Side-chain substitutions in a minibinder against mycoredoxin 1

The target is mycoredoxin 1 from Corynebacterium.

Target sequence: MSNVTIYATDWCPYCRSLLKGLDGQEYDLIDVDQDEEAGEWVKSVNDGNRIVPTVRYSDGTHATNPLAAEVIAKIEALA

Starting binder sequence: SEKMKKKIEENNPDTDGMIRAAFLKVLGREPTDEELLISHIAMMIVDGVKEKYKGLSDEEIENKFLEDFIEEEFKN

In silico complex, binder last:
Amino acid sequence: MSNVTIYATDWCPYCRSLLKGLDGQEYDLIDVDQDEEAGEWVKSVNDGNRIVPTVRYSDGTHATNPLAAEVIAKIEALA
Amino acid sequence: SEKMKKKIEENNPDTDGMIRAAFLKVLGREPTDEELLISHIAMMIVDGVKEKYKGLSDEEIENKFLEDFIEEEFKN
Repeated sequence: MSNVTIYATDWCPYCRSLLKGLDGQEYDLIDVDQDEEAGEWVKSVNDGNRIVPTVRYSDGTHATNPLAAEVIAKIEALA
Repeated sequence: SEKMKKKIEENNPDTDGMIRAAFLKVLGREPTDEELLISHIAMMIVDGVKEKYKGLSDEEIENKFLEDFIEEEFKN
């Protein structure tokens, strides 16, 4: 299991931009359109809104629409 | 906030162009700075979008959602 899980959809351009910036990084990817429990978690950390991309880290923290550089820095910190 | 606005704009440069093009197509004008920010935020909120546009390709959903949002929110 990787240190980073990305909650996303296929059609959202912000998700595509983040994943493009994470090329070469190891992460798990969950499609919130196909996983109701994932969608509920995303809502729980975004004031009831299913906002993507939302990133969950292995240390229990999360970030909503982070910069790719922020995600990479966090991956390195968790390694 | 101004910090959040800058972060969104820096993360999504291609999406700026997409929003501006959709404004030109739907309303015949450029968005204001406020309208651009609101449109970026709306495009990240995906509640019910896939169901509303069921049957469209992912690319079609992206474009149609944005165009419908602009028409509903900013057209008089």

The structures and binding effects described here all come from computational prediction, and none has been measured.

The first variant makes the substitution Asn12Lys in the starting binder, which serves as the parent. Asn12 lies in a loop and rests against target Tyr14. Predicted binding under Asn12Lys is preserved. The lysine finds no steady partner, and binder Lys7 and Asn11 lose their contacts with target Glu70 and Leu67, suggesting that this edge contributes little. The parent is kept, since only improvements are carried forward.

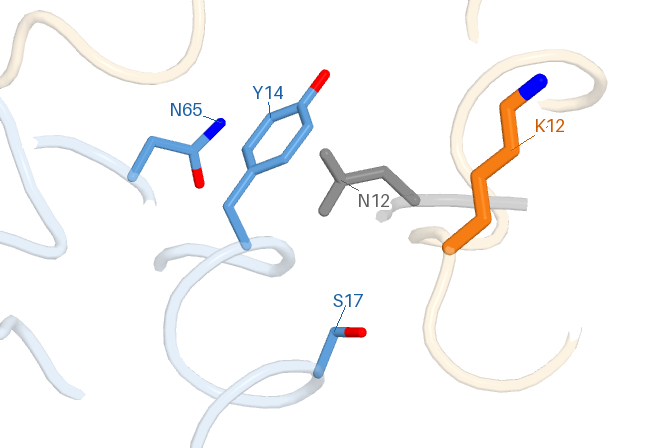
Asn12Lys beside target Tyr14, Ser17 and Asn65, with the old side chain gray, the new one orange and target residues blue. Throughout, dashed lines are the polar contacts of just the one model drawn; some don't hold up in repeat predictions, and the text doesn't count them.

Lys7Gln replaces the helix 1 lysine that forms a salt bridge with target Glu70. Introduced into this binder, it is a neutral change for computed binding. The uncharged glutamine makes no lasting contact, so the salt bridge appears dispensable.

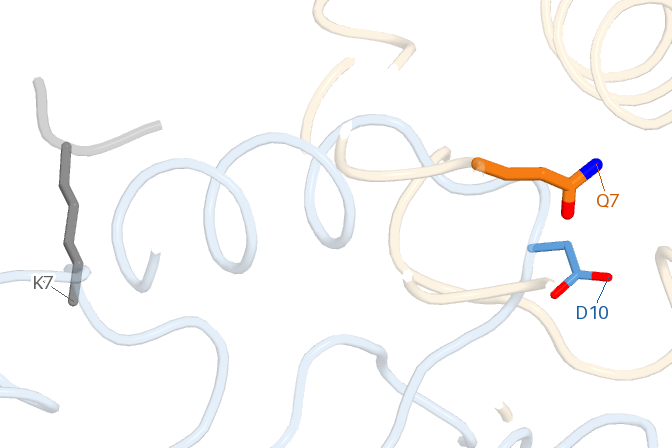
Lys7Gln, with the old binder overlaid on the new pose and target Asp10 drawn.

The next variant combines Met43Tyr, Ile45Leu and Glu62Leu. Met43 in helix 3 lies against target Pro13 and Tyr14, while loop residue Ile45 grazes target Asn49, Arg50 and Ile51. Glu62 in helix 5 touches target Pro13 and pairs with target Arg16. With these installed, the design is expected to prove an inferior binder. It cannot be placed reliably on the target. Crowding by the tyrosine or loss of the salt bridge could be responsible.

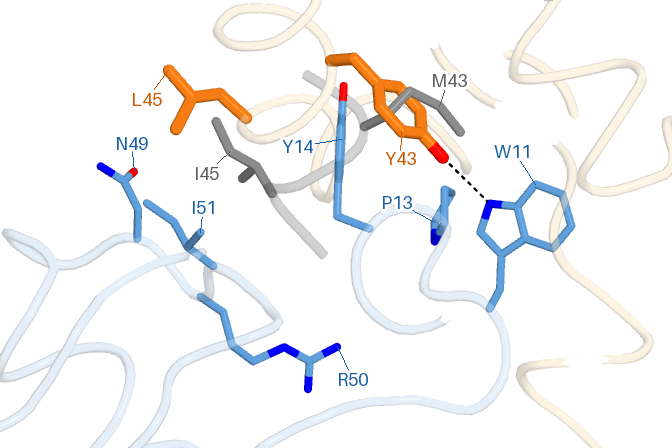
Met43Tyr and Ile45Leu near target Pro13, Tyr14, Asn49, Arg50 and Ile51.

Ile8Ser, Met43Asp and Ile45Gln revisit two of those positions and add Ile8, which brushes target Asn65 from helix 1. Modelled binding is severely impaired, and no dependable complex emerges. All three exchange hydrophobic side chains for polar ones. Burying a charge against target Pro13 and Tyr14 may be costly, although that effect is not isolated.

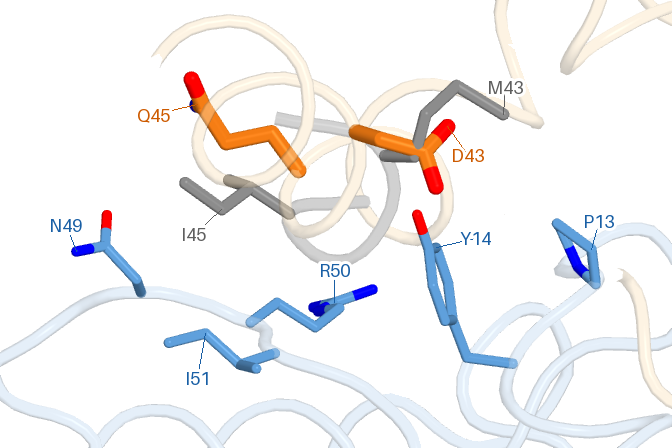
Ile45Gln and Met43Asp overlaid on the parent's pose, near target Pro13, Tyr14 and Arg50.

Val46Trp enlarges a loop residue that nestles among target Thr9, Trp11, Arg50 and Val52 and shares a main-chain hydrogen bond with that arginine. The substitution is a predicted setback for binding. The binder's position becomes uncertain, probably because a site that fits valine cannot hold an indole ring.

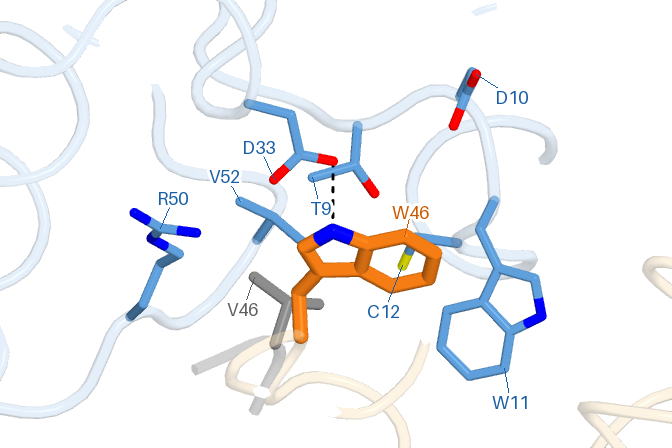
Val46Trp among target Thr9, Trp11, Arg50 and Val52.

Asp47Ala shortens the next loop residue, which lies against target Arg50 and hydrogen bonds to its backbone. With alanine installed, the design is predicted to be an inferior binder. Its contacts cannot be assigned with confidence, but a methyl group cannot accept a hydrogen bond, so the carboxylate may help anchor the loop.

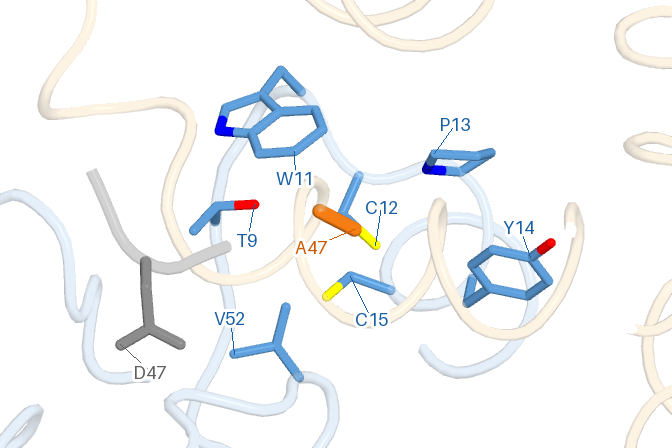
Asp47Ala overlaid on the parent's pose, with target Trp11, Pro13, Tyr14 and Val52.

Lys7Arg, Asp47Glu and Ile61Leu each retain the character of a side chain. Lys7 meets target Glu70, Asp47 meets target Arg50, and Ile61 in helix 5 lies against target Trp11. Computed binding is preserved. Arg7 keeps the salt bridge, touches target Leu67 and hydrogen bonds to the backbone of target Thr64 and Asn65. Glu47 trades the hydrogen bond for a salt bridge with target Arg50, and Leu61 still meets the tryptophan. The added contacts bring no evident net gain, and the parent stays.

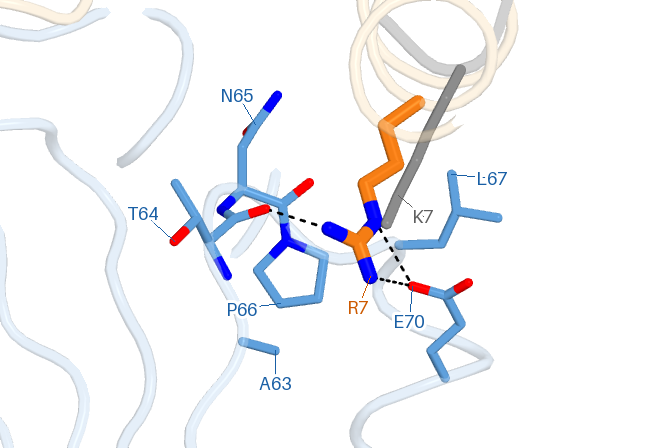
Lys7Arg near target Thr64, Asn65, Leu67 and Glu70.

Asn11Trp, Thr15Tyr and His40Trp place large rings in helices 1, 2 and 3. Asn11 touches target Leu67, while Thr15 and His40 both touch target Tyr14, the histidine also hydrogen bonding to it. Together they are a major setback for predicted binding. No trustworthy arrangement is found, perhaps because the space around that tyrosine cannot take so much bulk.

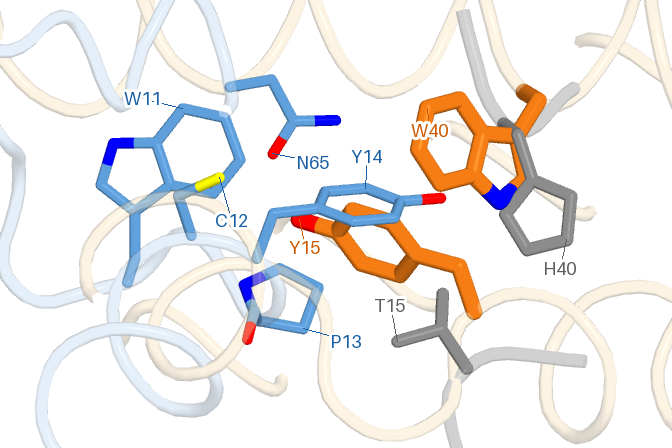
His40Trp and Thr15Tyr overlaid on the parent's pose, near target Pro13, Tyr14 and Asn65.

His40Val alters only the histidine that packs and hydrogen bonds with target Tyr14. The resulting binder is expected to be inferior, and its placement is unresolved. Valine has neither a ring nor polar side-chain atoms, and it favors helices only weakly, any of which could matter.

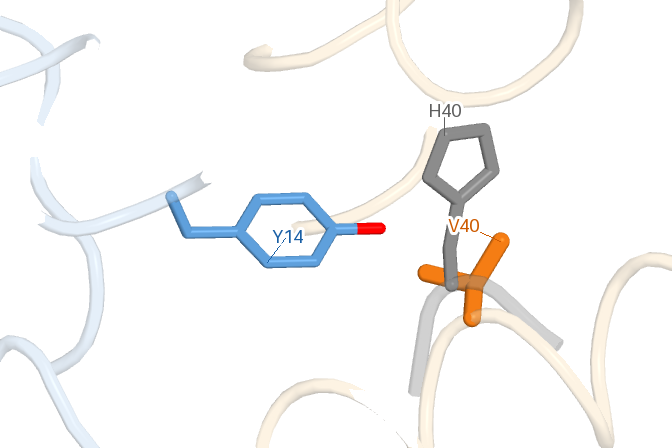
His40Val beside target Tyr14.

Asn11Met, Met44Ser and Lys50Trp come together. Asn11 contacts target Leu67, and Lys50 in helix 4 contacts target Asp33. Met44 in helix 3 sits against target Tyr14 and Asn65, with a main-chain hydrogen bond to target Val52. Predicted binding is impaired, and the complex is poorly defined. Serine may leave a gap where methionine was, though the other substitutions could contribute.

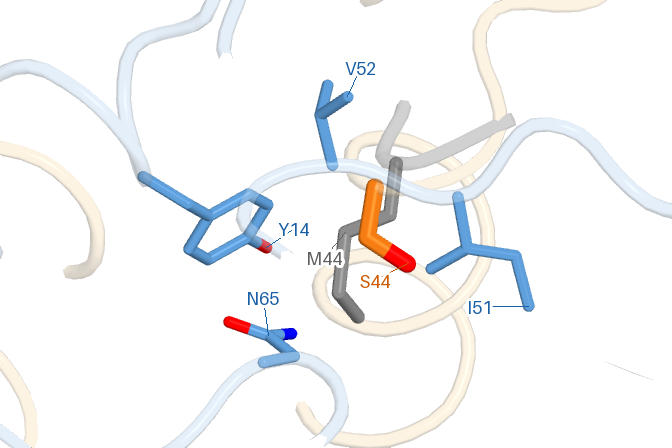
Met44Ser among target Tyr14, Ile51, Val52 and Asn65.

Thr15Asp, Val46Ser and Val49Phe change the threonine beside target Tyr14 and two valines that touch target Trp11, one in the loop and one in helix 4. The combination is a large setback for modelled binding. Without a reliable structure the cause is uncertain, but lost hydrophobic packing at binder position 46 is a candidate.

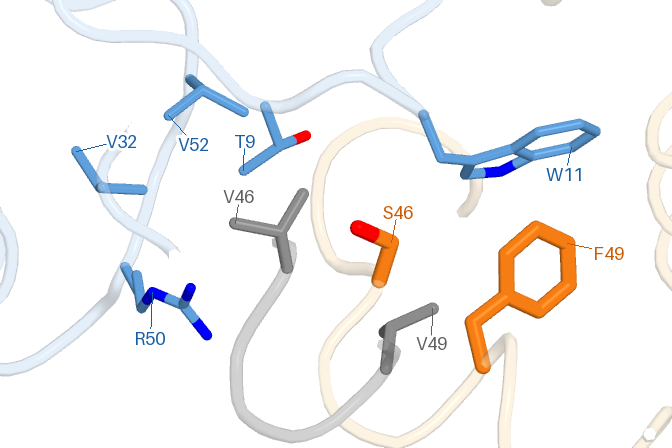
Val46Ser and Val49Phe near target Thr9, Trp11, Val32, Arg50 and Val52.

Met44Tyr puts a phenol ring where methionine meets target Tyr14 and Asn65. With it installed, the design is computed to be an inferior binder. It adopts no convincing pose, which suggests that the long, rigid side chain fits this site poorly.

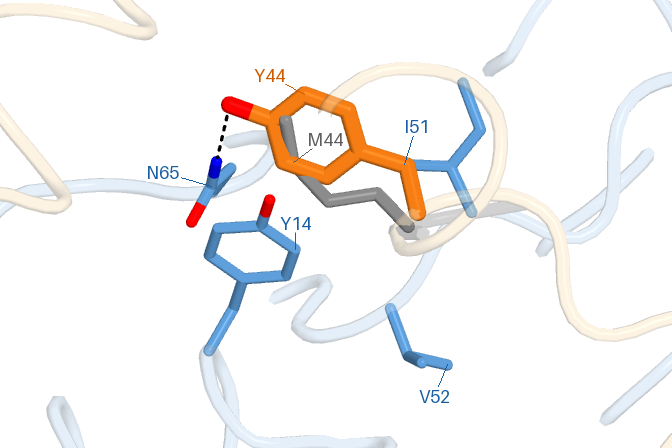
Met44Tyr among target Tyr14, Ile51, Val52 and Asn65.

Val49Tyr enlarges the helix 4 residue resting on target Trp11. Binding is predicted to be preserved. Tyrosine keeps that contact, and binder Asn11 gains a hydrogen bond to target Asn65. However, binder Asp47 loses its hydrogen bond to target Arg50, and binder Asp58 and Phe65 lose their packing with target Asp10 and Trp11, respectively. Gains and losses may cancel, and valine is retained.

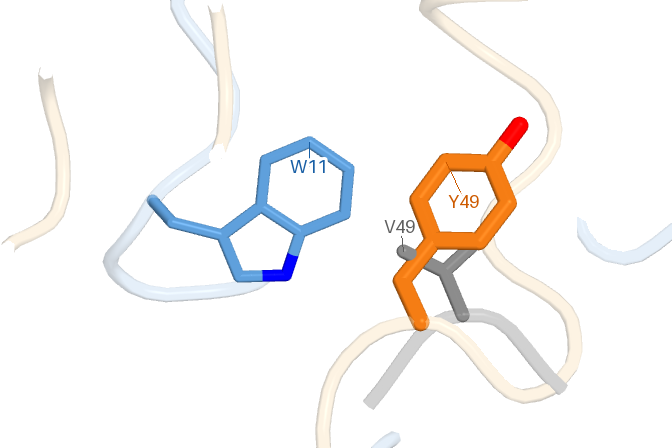
Val49Tyr beside target Trp11.

Ile8Val, Asn11Asp and Ile45Val alter the light touch on target Asn65, the contact with target Leu67 and the glancing contacts around target Arg50. They are neutral for computed binding. Val8 and Asp11 have no steady partners, Val45 skims target Arg50 and Ile51, and the salt bridge from binder Lys7 disappears. Again the helix 1 contacts seem to matter little.

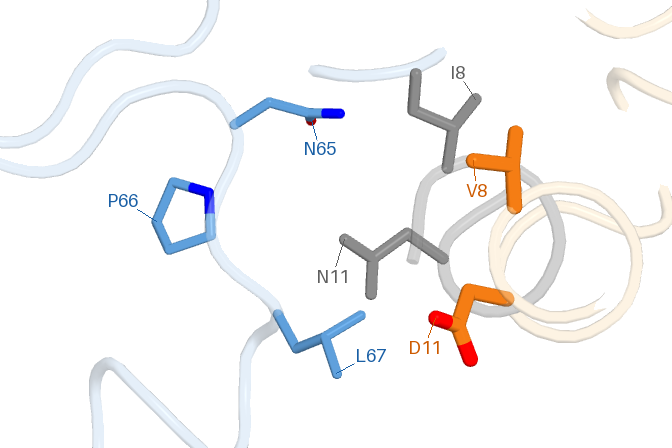
Asn11Asp and Ile8Val near target Asn65, Pro66 and Leu67.

Met44His returns to the methionine lying against target Tyr14 and Asn65. With histidine installed, the design is predicted to be a far superior binder. His44 keeps that packing and the main-chain bond to target Val52, and its side chain adds a hydrogen bond to the same valine's backbone. Binder Ile45 and Asp47 also settle against target Asn49. The compact imidazole probably both fills the site and positions a polar atom where neither serine nor tyrosine can. This variant becomes the parent.

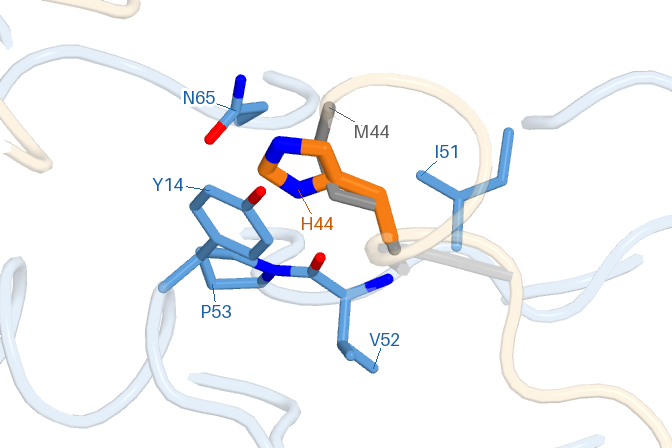
Met44His among target Tyr14, Ile51, Val52, Pro53 and Asn65.

Asn11Val, Asp58Asn and Glu62Phe are made in this parent, where Asn11 touches target Leu67 and hydrogen bonds through its backbone to target Ser17. In helix 5, Asp58 lies against target Trp11 and the like-charged Asp10, while Glu62 meets target Pro13 and Arg16. Predicted binding is greatly improved. Val11 makes no steady contact, Asn58 keeps its packing and hydrogen bonds to target Asp10, and Phe62 lies across target Trp11, Pro13 and Tyr14. Binder His44 also gains a hydrogen bond to target Asn65. Relieved repulsion and broader hydrophobic contact plausibly outweigh the lost salt bridge, though their shares are unknown. All three substitutions pass into the new parent.

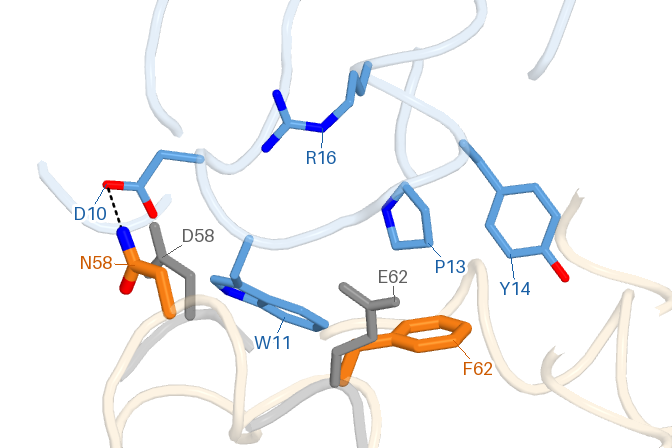
Asp58Asn and Glu62Phe near target Asp10, Trp11, Pro13, Tyr14 and Arg16.

Asn12Lys and Thr15Ser accompany the reversion Asn58Asp. Asn12 now has no steady partner, Thr15 touches target Pro13 and Tyr14, and Asn58 bonds to target Asp10. Introduced together, they are a large setback for computed binding. Lys12 stays unengaged, Ser15 loses the proline contact, and Asp58 replaces the hydrogen bond with a close approach of like charges. This supports the repulsion argument, although the smaller serine may also contribute.

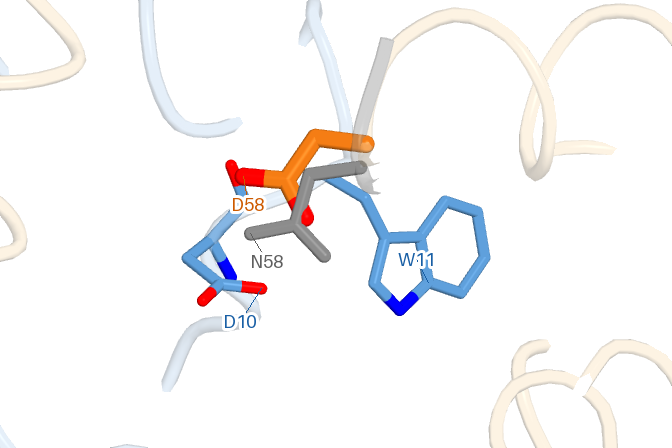
Asn58Asp beside target Asp10 and Trp11.

Val49Met lengthens the helix 4 side chain on target Trp11. With it installed, the binder is expected to be far inferior. Methionine still touches the tryptophan, but the binder shifts and its Ile45 loses its packing with target Asn49. Tyrosine was tolerated here in the starting parent, so size alone is an unlikely cause, and the contacts do not fully explain the loss.

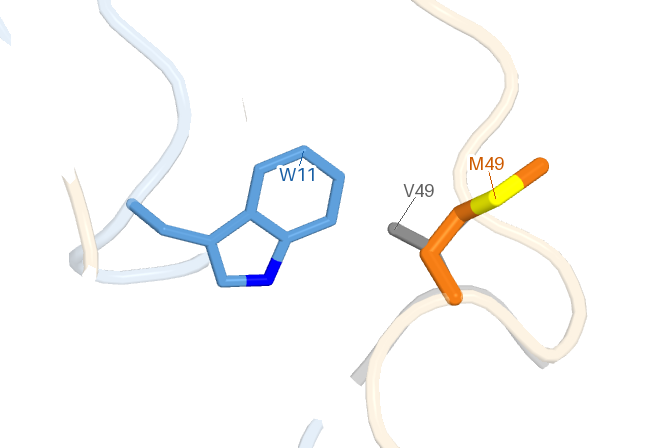
Val49Met beside target Trp11.

His40Tyr, Asp47Tyr and Ile61Lys replace the histidine bonded to target Tyr14, the aspartate against target Asn49 and Arg50, and the isoleucine on target Trp11. Modelled binding is severely impaired, with no reliable placement of the binder. Disrupted hydrogen bonds and a charge in a hydrophobic cluster are both plausible causes.

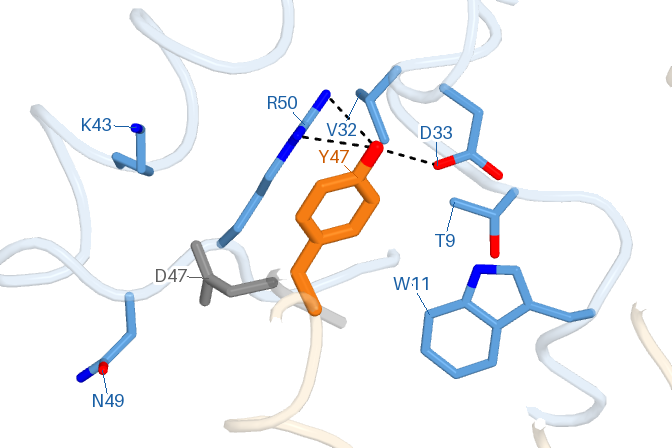
Asp47Tyr with target Trp11, Asp33, Lys43, Asn49 and Arg50.

The best design overall carries Asn11Val, Met44His, Asp58Asn and Glu62Phe, and is predicted to bind far better than the starting binder, with a confidently modelled interface.

Final binder sequence: SEKMKKKIEEVNPDTDGMIRAAFLKVLGREPTDEELLISHIAMHIVDGVKEKYKGLSNEEIFNKFLEDFIEEEFKN

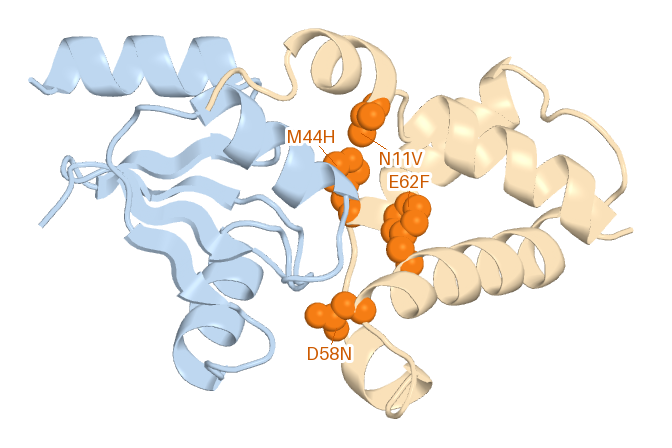
The whole final complex, with the target pale blue, the binder pale orange and side chains that differ from the start as orange spheres.

The predictions favor a binder that covers target Trp11, Pro13 and Tyr14 with closely fitted side chains. Binder Val46, Val49, Ile61 and Phe65 surround the tryptophan, binder Thr15, His40 and Met43 meet the tyrosine, and binder Phe62 spans all three target residues. For polar contacts, they favor histidine at binder positions 40 and 44, the latter reaching the backbone of target Val52, an acidic residue at 47 beside target Arg50, and probably a neutral amide at 58 facing target Asp10.

They disfavor tryptophan at binder position 46, tyrosine at 44, valine at 40, alanine at 47 and methionine at 49. Less directly, the combined variants argue against a negative charge beside target Asp10 and against charges at binder packing positions 15, 43 and 61. Contacts from helix 1 to target Leu67 and Glu70 can come and go with little predicted effect.